Engineer: The target is a Nudix hydrolase domain-containing protein from the TACK group.

Target sequence: MVKRLYPKKPLIGVGAVIVCNGRILLEKRKGEPGKGKWSIPGGLVELGERAEQTVIREVREETNLEVENPELIDVVDSITFDEGGRIKYHFVIIDYFVKLKGGTVKAADDAAELKWVPFSEVEKYDLTRTFKEFFERNFKQLQELNSCKEA

Starting minibinder: MEFSREELRRLTRELAAALNSGSEAMGAAIRRRGFRTLRDFARQDEVDPALARALERYLDRAEQ

Predicted complex (target, then binder):
């Protein structure tokens, strides 16, 4: 397990934008940084893994959804300082739009809480700072996305 | 400009918290302290280079 707290180097993460019927899938974080706050599903890139495969794996593990065809939306910096002004956490996060392939959304037994949230209601949630910035920066584009296909 | 040891600790804590909170909190800190004071602070040897870089980025953006 790679050490996230007081890292020697930035860590690389991914996030997954999943949008169906004008609702984005949000996840309540189980761990720091941002424990108890809402963001999109995601996780760290593992050594030897391509980032696009990471986003597919993390969505499966956290939500039970099968997704495909990751498309880059944005790259965001998540930097947290301690009270002494030293970096406590540092992530570079690659946020992808993904298409839904199958599955029924279900949080893992001990996983973060999941919700389909209408775009008009997203900012009513206690969002992580990093996701809030991403959402605000990309708001227009995100509203046009649809992960769900009608057969 | 010179900063006492206590001022350095207090500003470090304040600005780290503002950076963790985001643009609104940083905007408030800039309005409260002023550009000159924060740039002088960021250039103190006692300030961690990562904190200094983050502060200077916000100061540069706010001057646009």
């Amino acid at each position: 397990m790679v050490k996230r707290l007081y890292p020697k180097k930035p860590l690389i993460g991914v996030g997954a934008v999943i949008v169906c019927n004008g609702r984005i899938l949000l996840e309540k974080r189980k761990g720091e940084p941002g424990k108890g706050k809402w963001s999109i599903p995601g996780g760290l890139v593992e050594l030897g893994e391509r980032a696009e495969q990471t986003v597919i794996r993390e969505v499966r593990e956290e939500t039970n959804l099968e997704v495909e065809n990751p498309e880059l939306i944005d790259v965001v910096d998540s930097i947290t300082f301690d009270e002494g002004g030293r970096i406590k956490y540092h992530f570079v996060i690659i946020d992808y739009f993904v298409k839904l392939k199958g599955g029924t959304v279900k949080a893992a037994d001990d996983a973060a809480e999941l919700k389909w949230v209408p775009f008009s209601e997203v900012e009513k949630y206690d969002l992580t700072r990093t996701f809030k910035e991403f959402f605000e920066r990309n708001f227009k584009q995100l509203q046009e996305l649809n992960s769900c296909k009608e057969a | 400009m010179e900063f006492s040891r206590e001022e350095l600790r207090r500003l470090t804590r304040e600005l780290a918290a503002a950076l963790n909170s985001g643009s609104e909190a940083m905007g408030a800190a800039i309005r409260r302290r002023g550009f000159r004071t924060l740039r002088d602070f960021a250039r103190q040897d006692e300030v961690d280079p990562a904190l200094a870089r983050a502060l200077e980025r916000y100061l540069d953006r706010a001057e646009q």

Analyst: Every structure and outcome here is predicted, and none comes from measurement.

Engineer: Is D48E/A50D/L51F/R57Y predicted to bind better, worse or the same as the starting design?

Analyst: Better, so it becomes the reference. On the binder's fourth helix, Phe51 replaces leucine against target Phe81 and Gly85, plausibly offering a broader, aromatic surface. Binder Asp50 keeps alanine's contact with target Ile87, loop residue Glu48 only grazes the target, and Tyr57 makes no lasting contact. No single swap can take the credit.

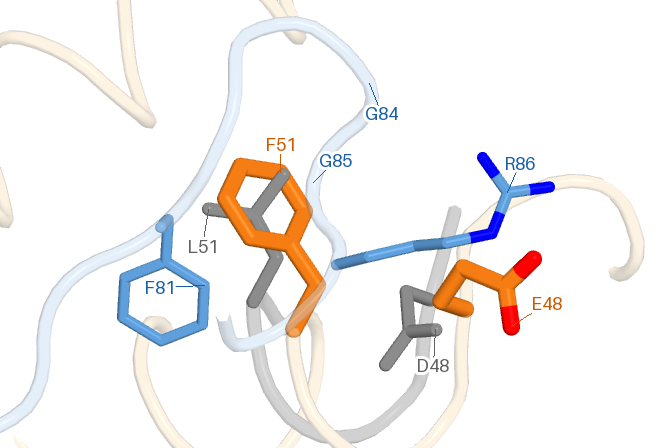
D48E and L51F near target Phe81, Gly85 and Arg86, with old side chains gray, new ones orange and target residues blue. In every panel, a dashed line is a polar contact in that particular model; only those that persist from model to model count as bonds in the text.

Engineer: True or false: S21V/F51L/A54L is predicted to bind less tightly than the reference.

Analyst: True, far less, with no reliable placement. Binder Ser21 only brushed target Arg129, but Phe51 and Ala54 both met target Phe81. Reshaping them together may spoil that fit.

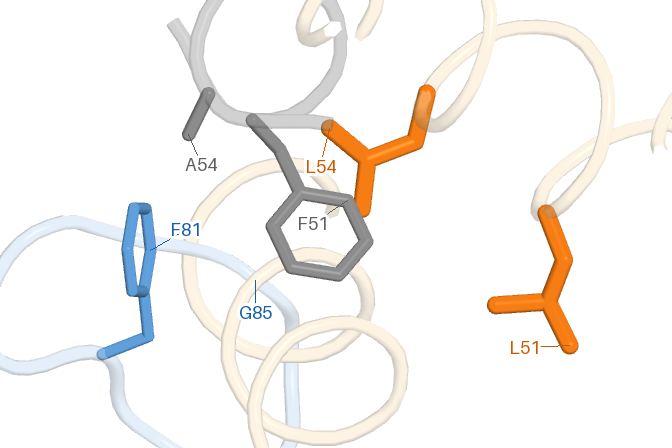
F51L and A54L, overlaid on the reference pose, near target Phe81 and Gly85.

Engineer: Does A16L/D50P/F51L improve predicted affinity?

Analyst: No, it drops sharply, and the docking becomes uncertain. The binder loses its ring at 51, while proline at 50, which faced target Ile87, could strain the helix. Leucine might also crowd target Phe81 and Asp82, which binder Ala16 lightly touched.

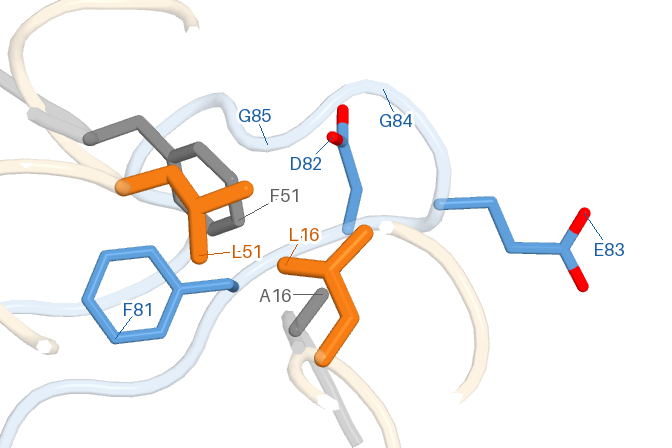
A16L and F51L near target Phe81, Asp82 and Gly85.

Engineer: Where does G22D/S23Y stand against the reference?

Analyst: Far worse in the prediction. Binder Gly22 and Ser23, in the turn and start of the second helix, grazed target Glu133. Their replacements make no stable contact, the binder shifts, and its Arg13 loses a salt bridge to target Glu83. The turn may depend on glycine's flexibility.

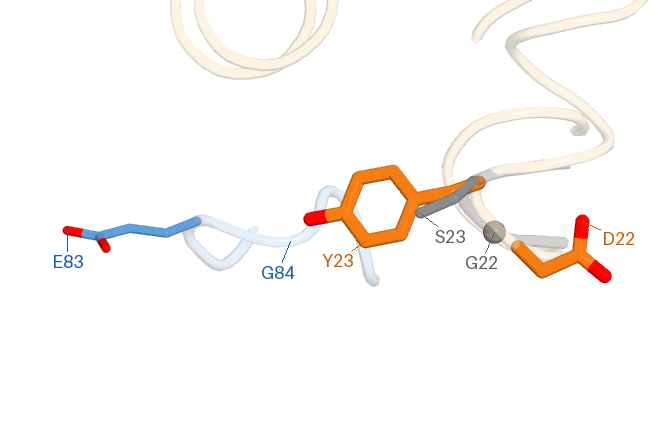
G22D and S23Y near target Glu83 and Gly84, with the old binder overlaid on the new pose.

Engineer: True or false: T12I/F51I/A54L weakens predicted binding.

Analyst: True, greatly, and no trustworthy pose emerges. Thr12, on the binder's first helix, rested on target Gly84 and loses its hydroxyl. Binder positions 51 and 54 now present branched aliphatic groups, which may fit target Phe81 poorly.

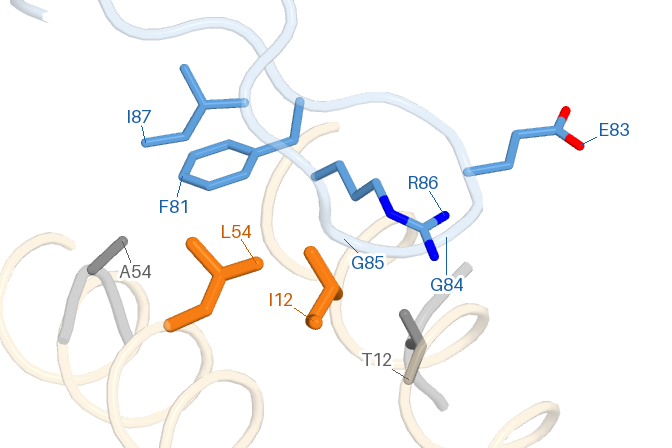
A54L and T12I, overlaid on the reference pose, near target Phe81 and Gly84.

Engineer: Does L19A/E48R raise the expected affinity?

Analyst: No, it holds about steady, and the reference stays. Binder Ala19 still reaches target Phe81, as leucine did. Binder Arg48 lies against target Arg86, where added contact may offset the repulsion between like charges.

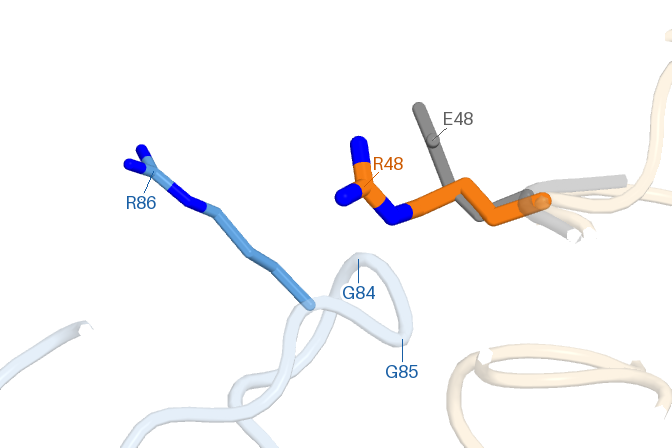
E48R beside target Gly84, Gly85 and Arg86.

Engineer: Is T12Y/N20S better, worse or the same?

Analyst: Much worse, by prediction, with no dependable pose. Asn20, on the binder's first helix, lay against target Thr80 and Phe81 and hydrogen-bonded to the latter's backbone. Serine may be too short for that, and tyrosine at binder position 12 too bulky beside target Gly84.

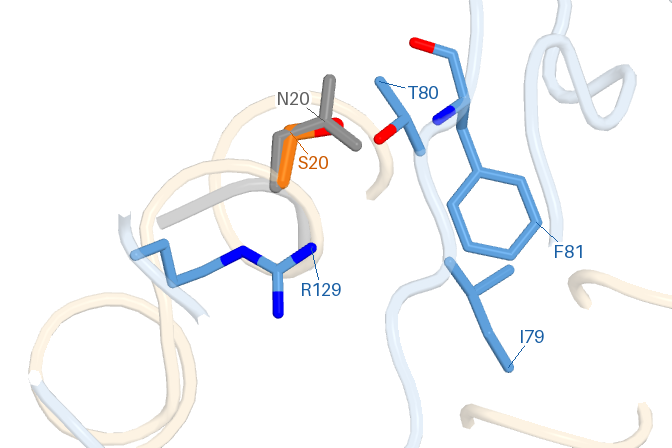
N20S, overlaid on the reference pose, near target Thr80, Phe81 and Arg129.

Engineer: True or false: F51Y/A54S is expected to bind less tightly.

Analyst: True, by a wide margin, and its placement is unresolved. Each swap adds a hydroxyl where the binder met target Phe81. Burying those groups without hydrogen-bond partners could be costly.

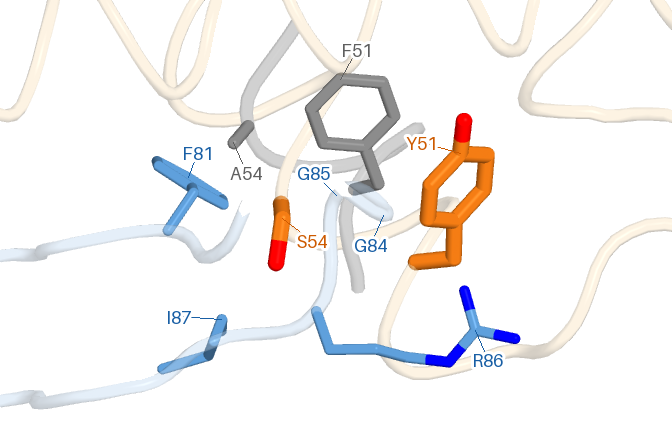
F51Y and A54S near target Phe81 and Gly85.

Engineer: Does N20F/S21G improve modelled affinity?

Analyst: No, it falls steeply, leaving no convincing pose. A phenyl ring cannot reproduce binder Asn20's side-chain hydrogen bond to the target backbone. Glycine at 21, near target Arg129, may also loosen the binder's helix.

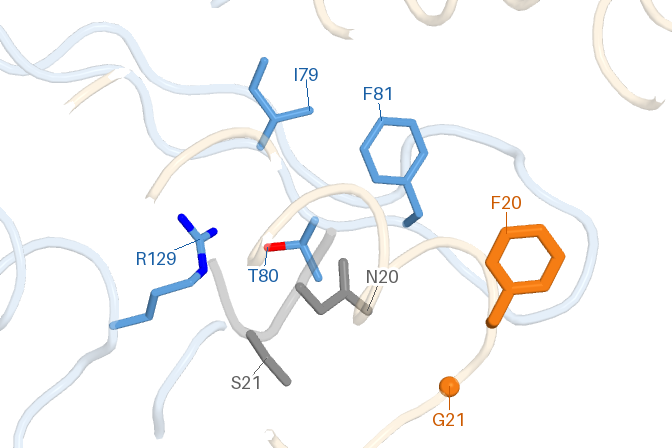
N20F and S21G, overlaid on the reference pose, near target Thr80, Phe81 and Arg129.

Engineer: How does T12K/A16Y compare with the reference?

Analyst: It is predicted to be far worse, and cannot be placed reliably. Binder Thr12 and Ala16 sit a helical turn apart, facing the target from Phe81 to Gly84. Larger side chains may hold that stretch away.

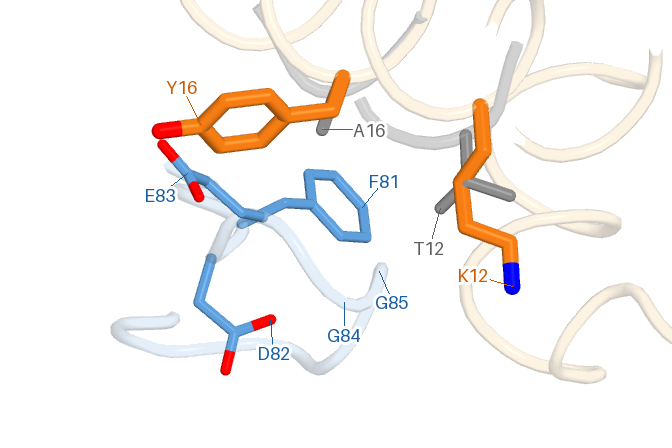
A16Y and T12K near target Phe81, Asp82 and Gly84.

Engineer: True or false: T12R/L19Q/N20Q/G22Q lowers predicted affinity.

Analyst: True, severely, and the pose is uncertain. The binder puts a long side chain by target Gly84, a polar one by target Phe81, a longer amide at 20 and a less flexible residue in its turn. Any could be responsible.

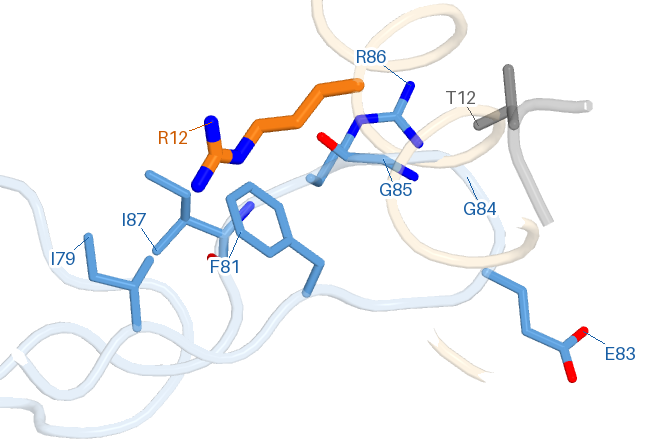
T12R, overlaid on the reference pose, near target Glu83, Gly84 and Gly85.

Engineer: Does N20K/F51M strengthen computed binding?

Analyst: No, it weakens greatly, without a credible pose. The binder gives up both the amide that bonded to target Phe81's backbone and the ring that lay against that residue. Flexible lysine and methionine probably mimic neither well.

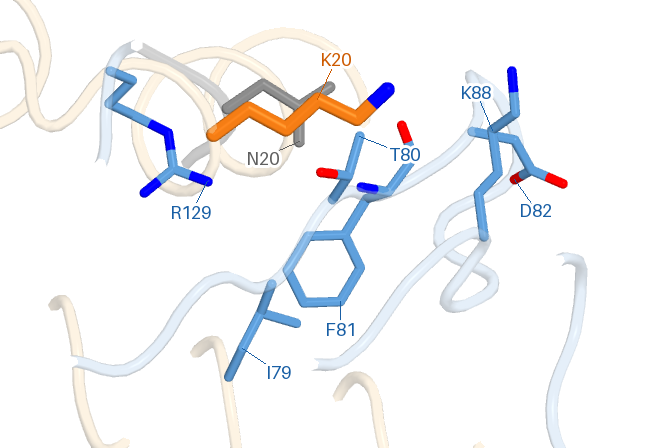
N20K, overlaid on the reference pose, near target Thr80, Phe81 and Arg129.

Engineer: Is E48A/F51W better, worse or the same?

Analyst: Far worse as modelled, with no settled placement. Binder Glu48 had only slight contact with the target loop, so I suspect tryptophan, which may be too large for the space beside target Phe81 and Gly85.

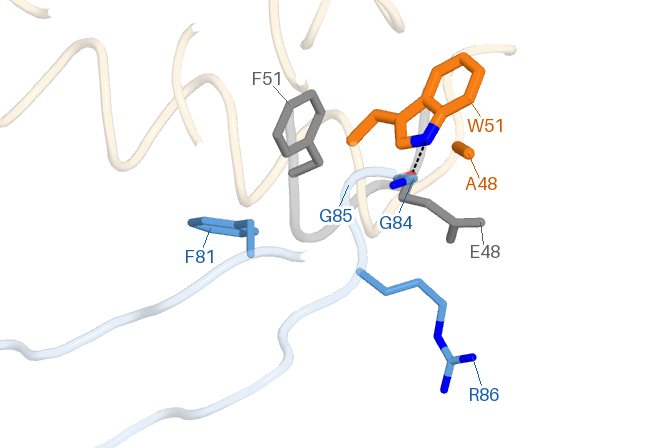
F51W and E48A near target Phe81, Gly85 and Arg86.

Engineer: True or false: R13L/D50E/F51P is predicted to bind less tightly.

Analyst: True, much less, and the docking is unreliable. Leucine cannot keep binder Arg13's salt bridge to target Glu83. Proline removes the binder's ring at 51 and may distort the helix, obscuring any effect of the longer acid by target Ile87.

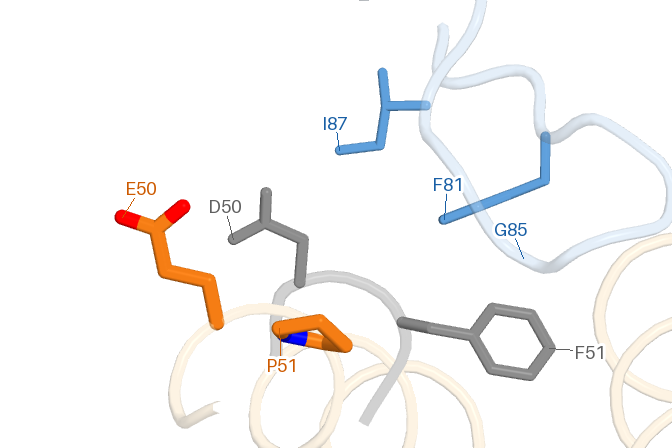
F51P and D50E, overlaid on the reference pose, near target Phe81, Gly85 and Ile87.

Engineer: Does A16V/G22D improve expected affinity?

Analyst: No, it drops heavily, and no clear pose remains. Binder Ala16 and Gly22 made only glancing contacts, so their value may lie in leaving room near target Phe81 and Asp82 and in shaping the binder's turn.

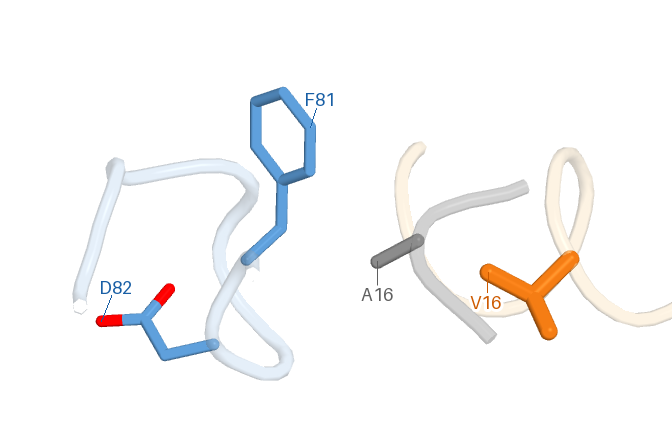
A16V, overlaid on the reference pose, beside target Phe81 and Asp82.

Engineer: Where does L19F/S21A/S23R stand?

Analyst: It is predicted to be better, and becomes the reference. Binder Phe19 keeps leucine's contact with target Phe81 and also reaches target Ile79, suggesting fuller hydrophobic coverage. Binder Ala21 and Arg23 just brush target Arg129 and Glu133, respectively, like the serines before them. The swaps' contributions cannot be separated.

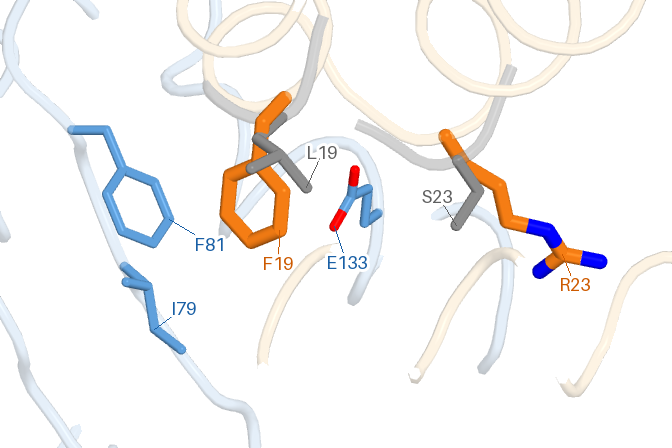
L19F and S23R near target Ile79, Phe81 and Glu133.

Engineer: True or false: A54H/E56L is predicted to bind less tightly than this reference.

Analyst: False; the prediction is tighter binding, and both swaps stay. Binder His54 sets a ring against target Phe81 where alanine offered a methyl, while position 56 has no lasting target contact before or after. Binder Phe19 gains a backbone hydrogen bond to target Arg129 but leaves target Ile79, and binder Asn20 stops packing against target Phe81. These mixed changes only partly explain the gain.

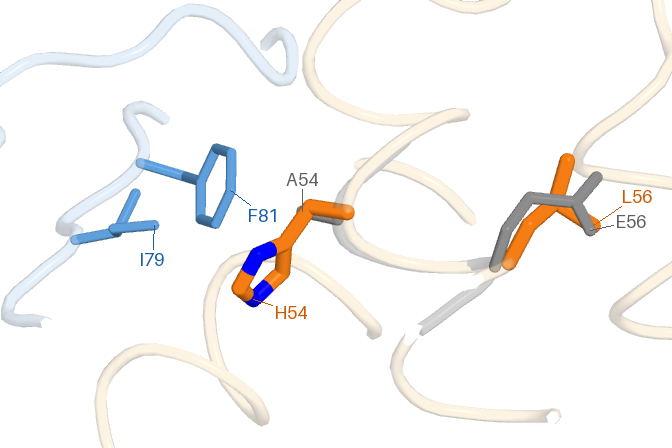
A54H and E56L with target Ile79 and Phe81.

Engineer: Which design is best overall?

Analyst: That last one, which carries L19F/S21A/S23R/D48E/A50D/L51F/A54H/E56L/R57Y. It has a confidently modelled interface and is predicted to bind far better than the start.

Final sequence: MEFSREELRRLTRELAAAFNAGREAMGAAIRRRGFRTLRDFARQDEVEPDFARHLLYYLDRAEQ

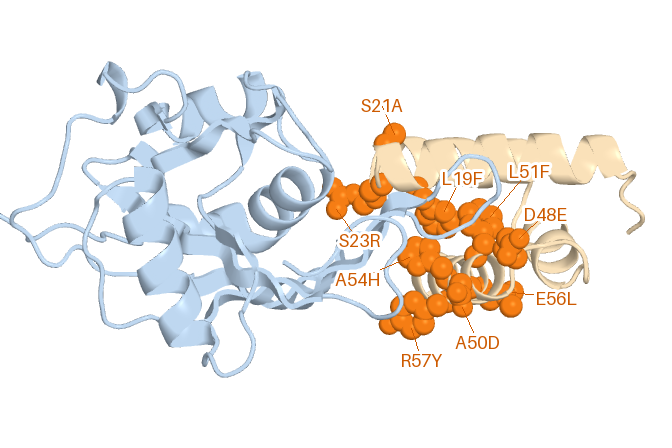
The final complex, with the target pale blue, the binder pale orange and side chains changed from the start as orange spheres.

Engineer: What does this target want from a binder?

Analyst: The predictions favor rings around target Phe81, supplied by binder Phe19, Phe51 and His54. Position 19 seems forgiving, since a variant with alanine held steady, whereas every variant replacing Phe51 fared far worse. They also favor binder Asn20, whose amide bonds to target Phe81's backbone, while the binder backbone at 19 and 20 bonds to target Arg129.

Along the target loop, they favor binder Thr12 against Gly84 and a positive Arg13 opposite Glu83. Binder Glu48 and Asp50 cover target Arg86 and Ile87, though the charge at 48 seems negotiable.

They disfavor bulk at binder positions 12 and 16, replacing Gly22 or Asn20, and proline in the fourth helix. Every trial combines swaps, so these preferences for individual positions remain inferences.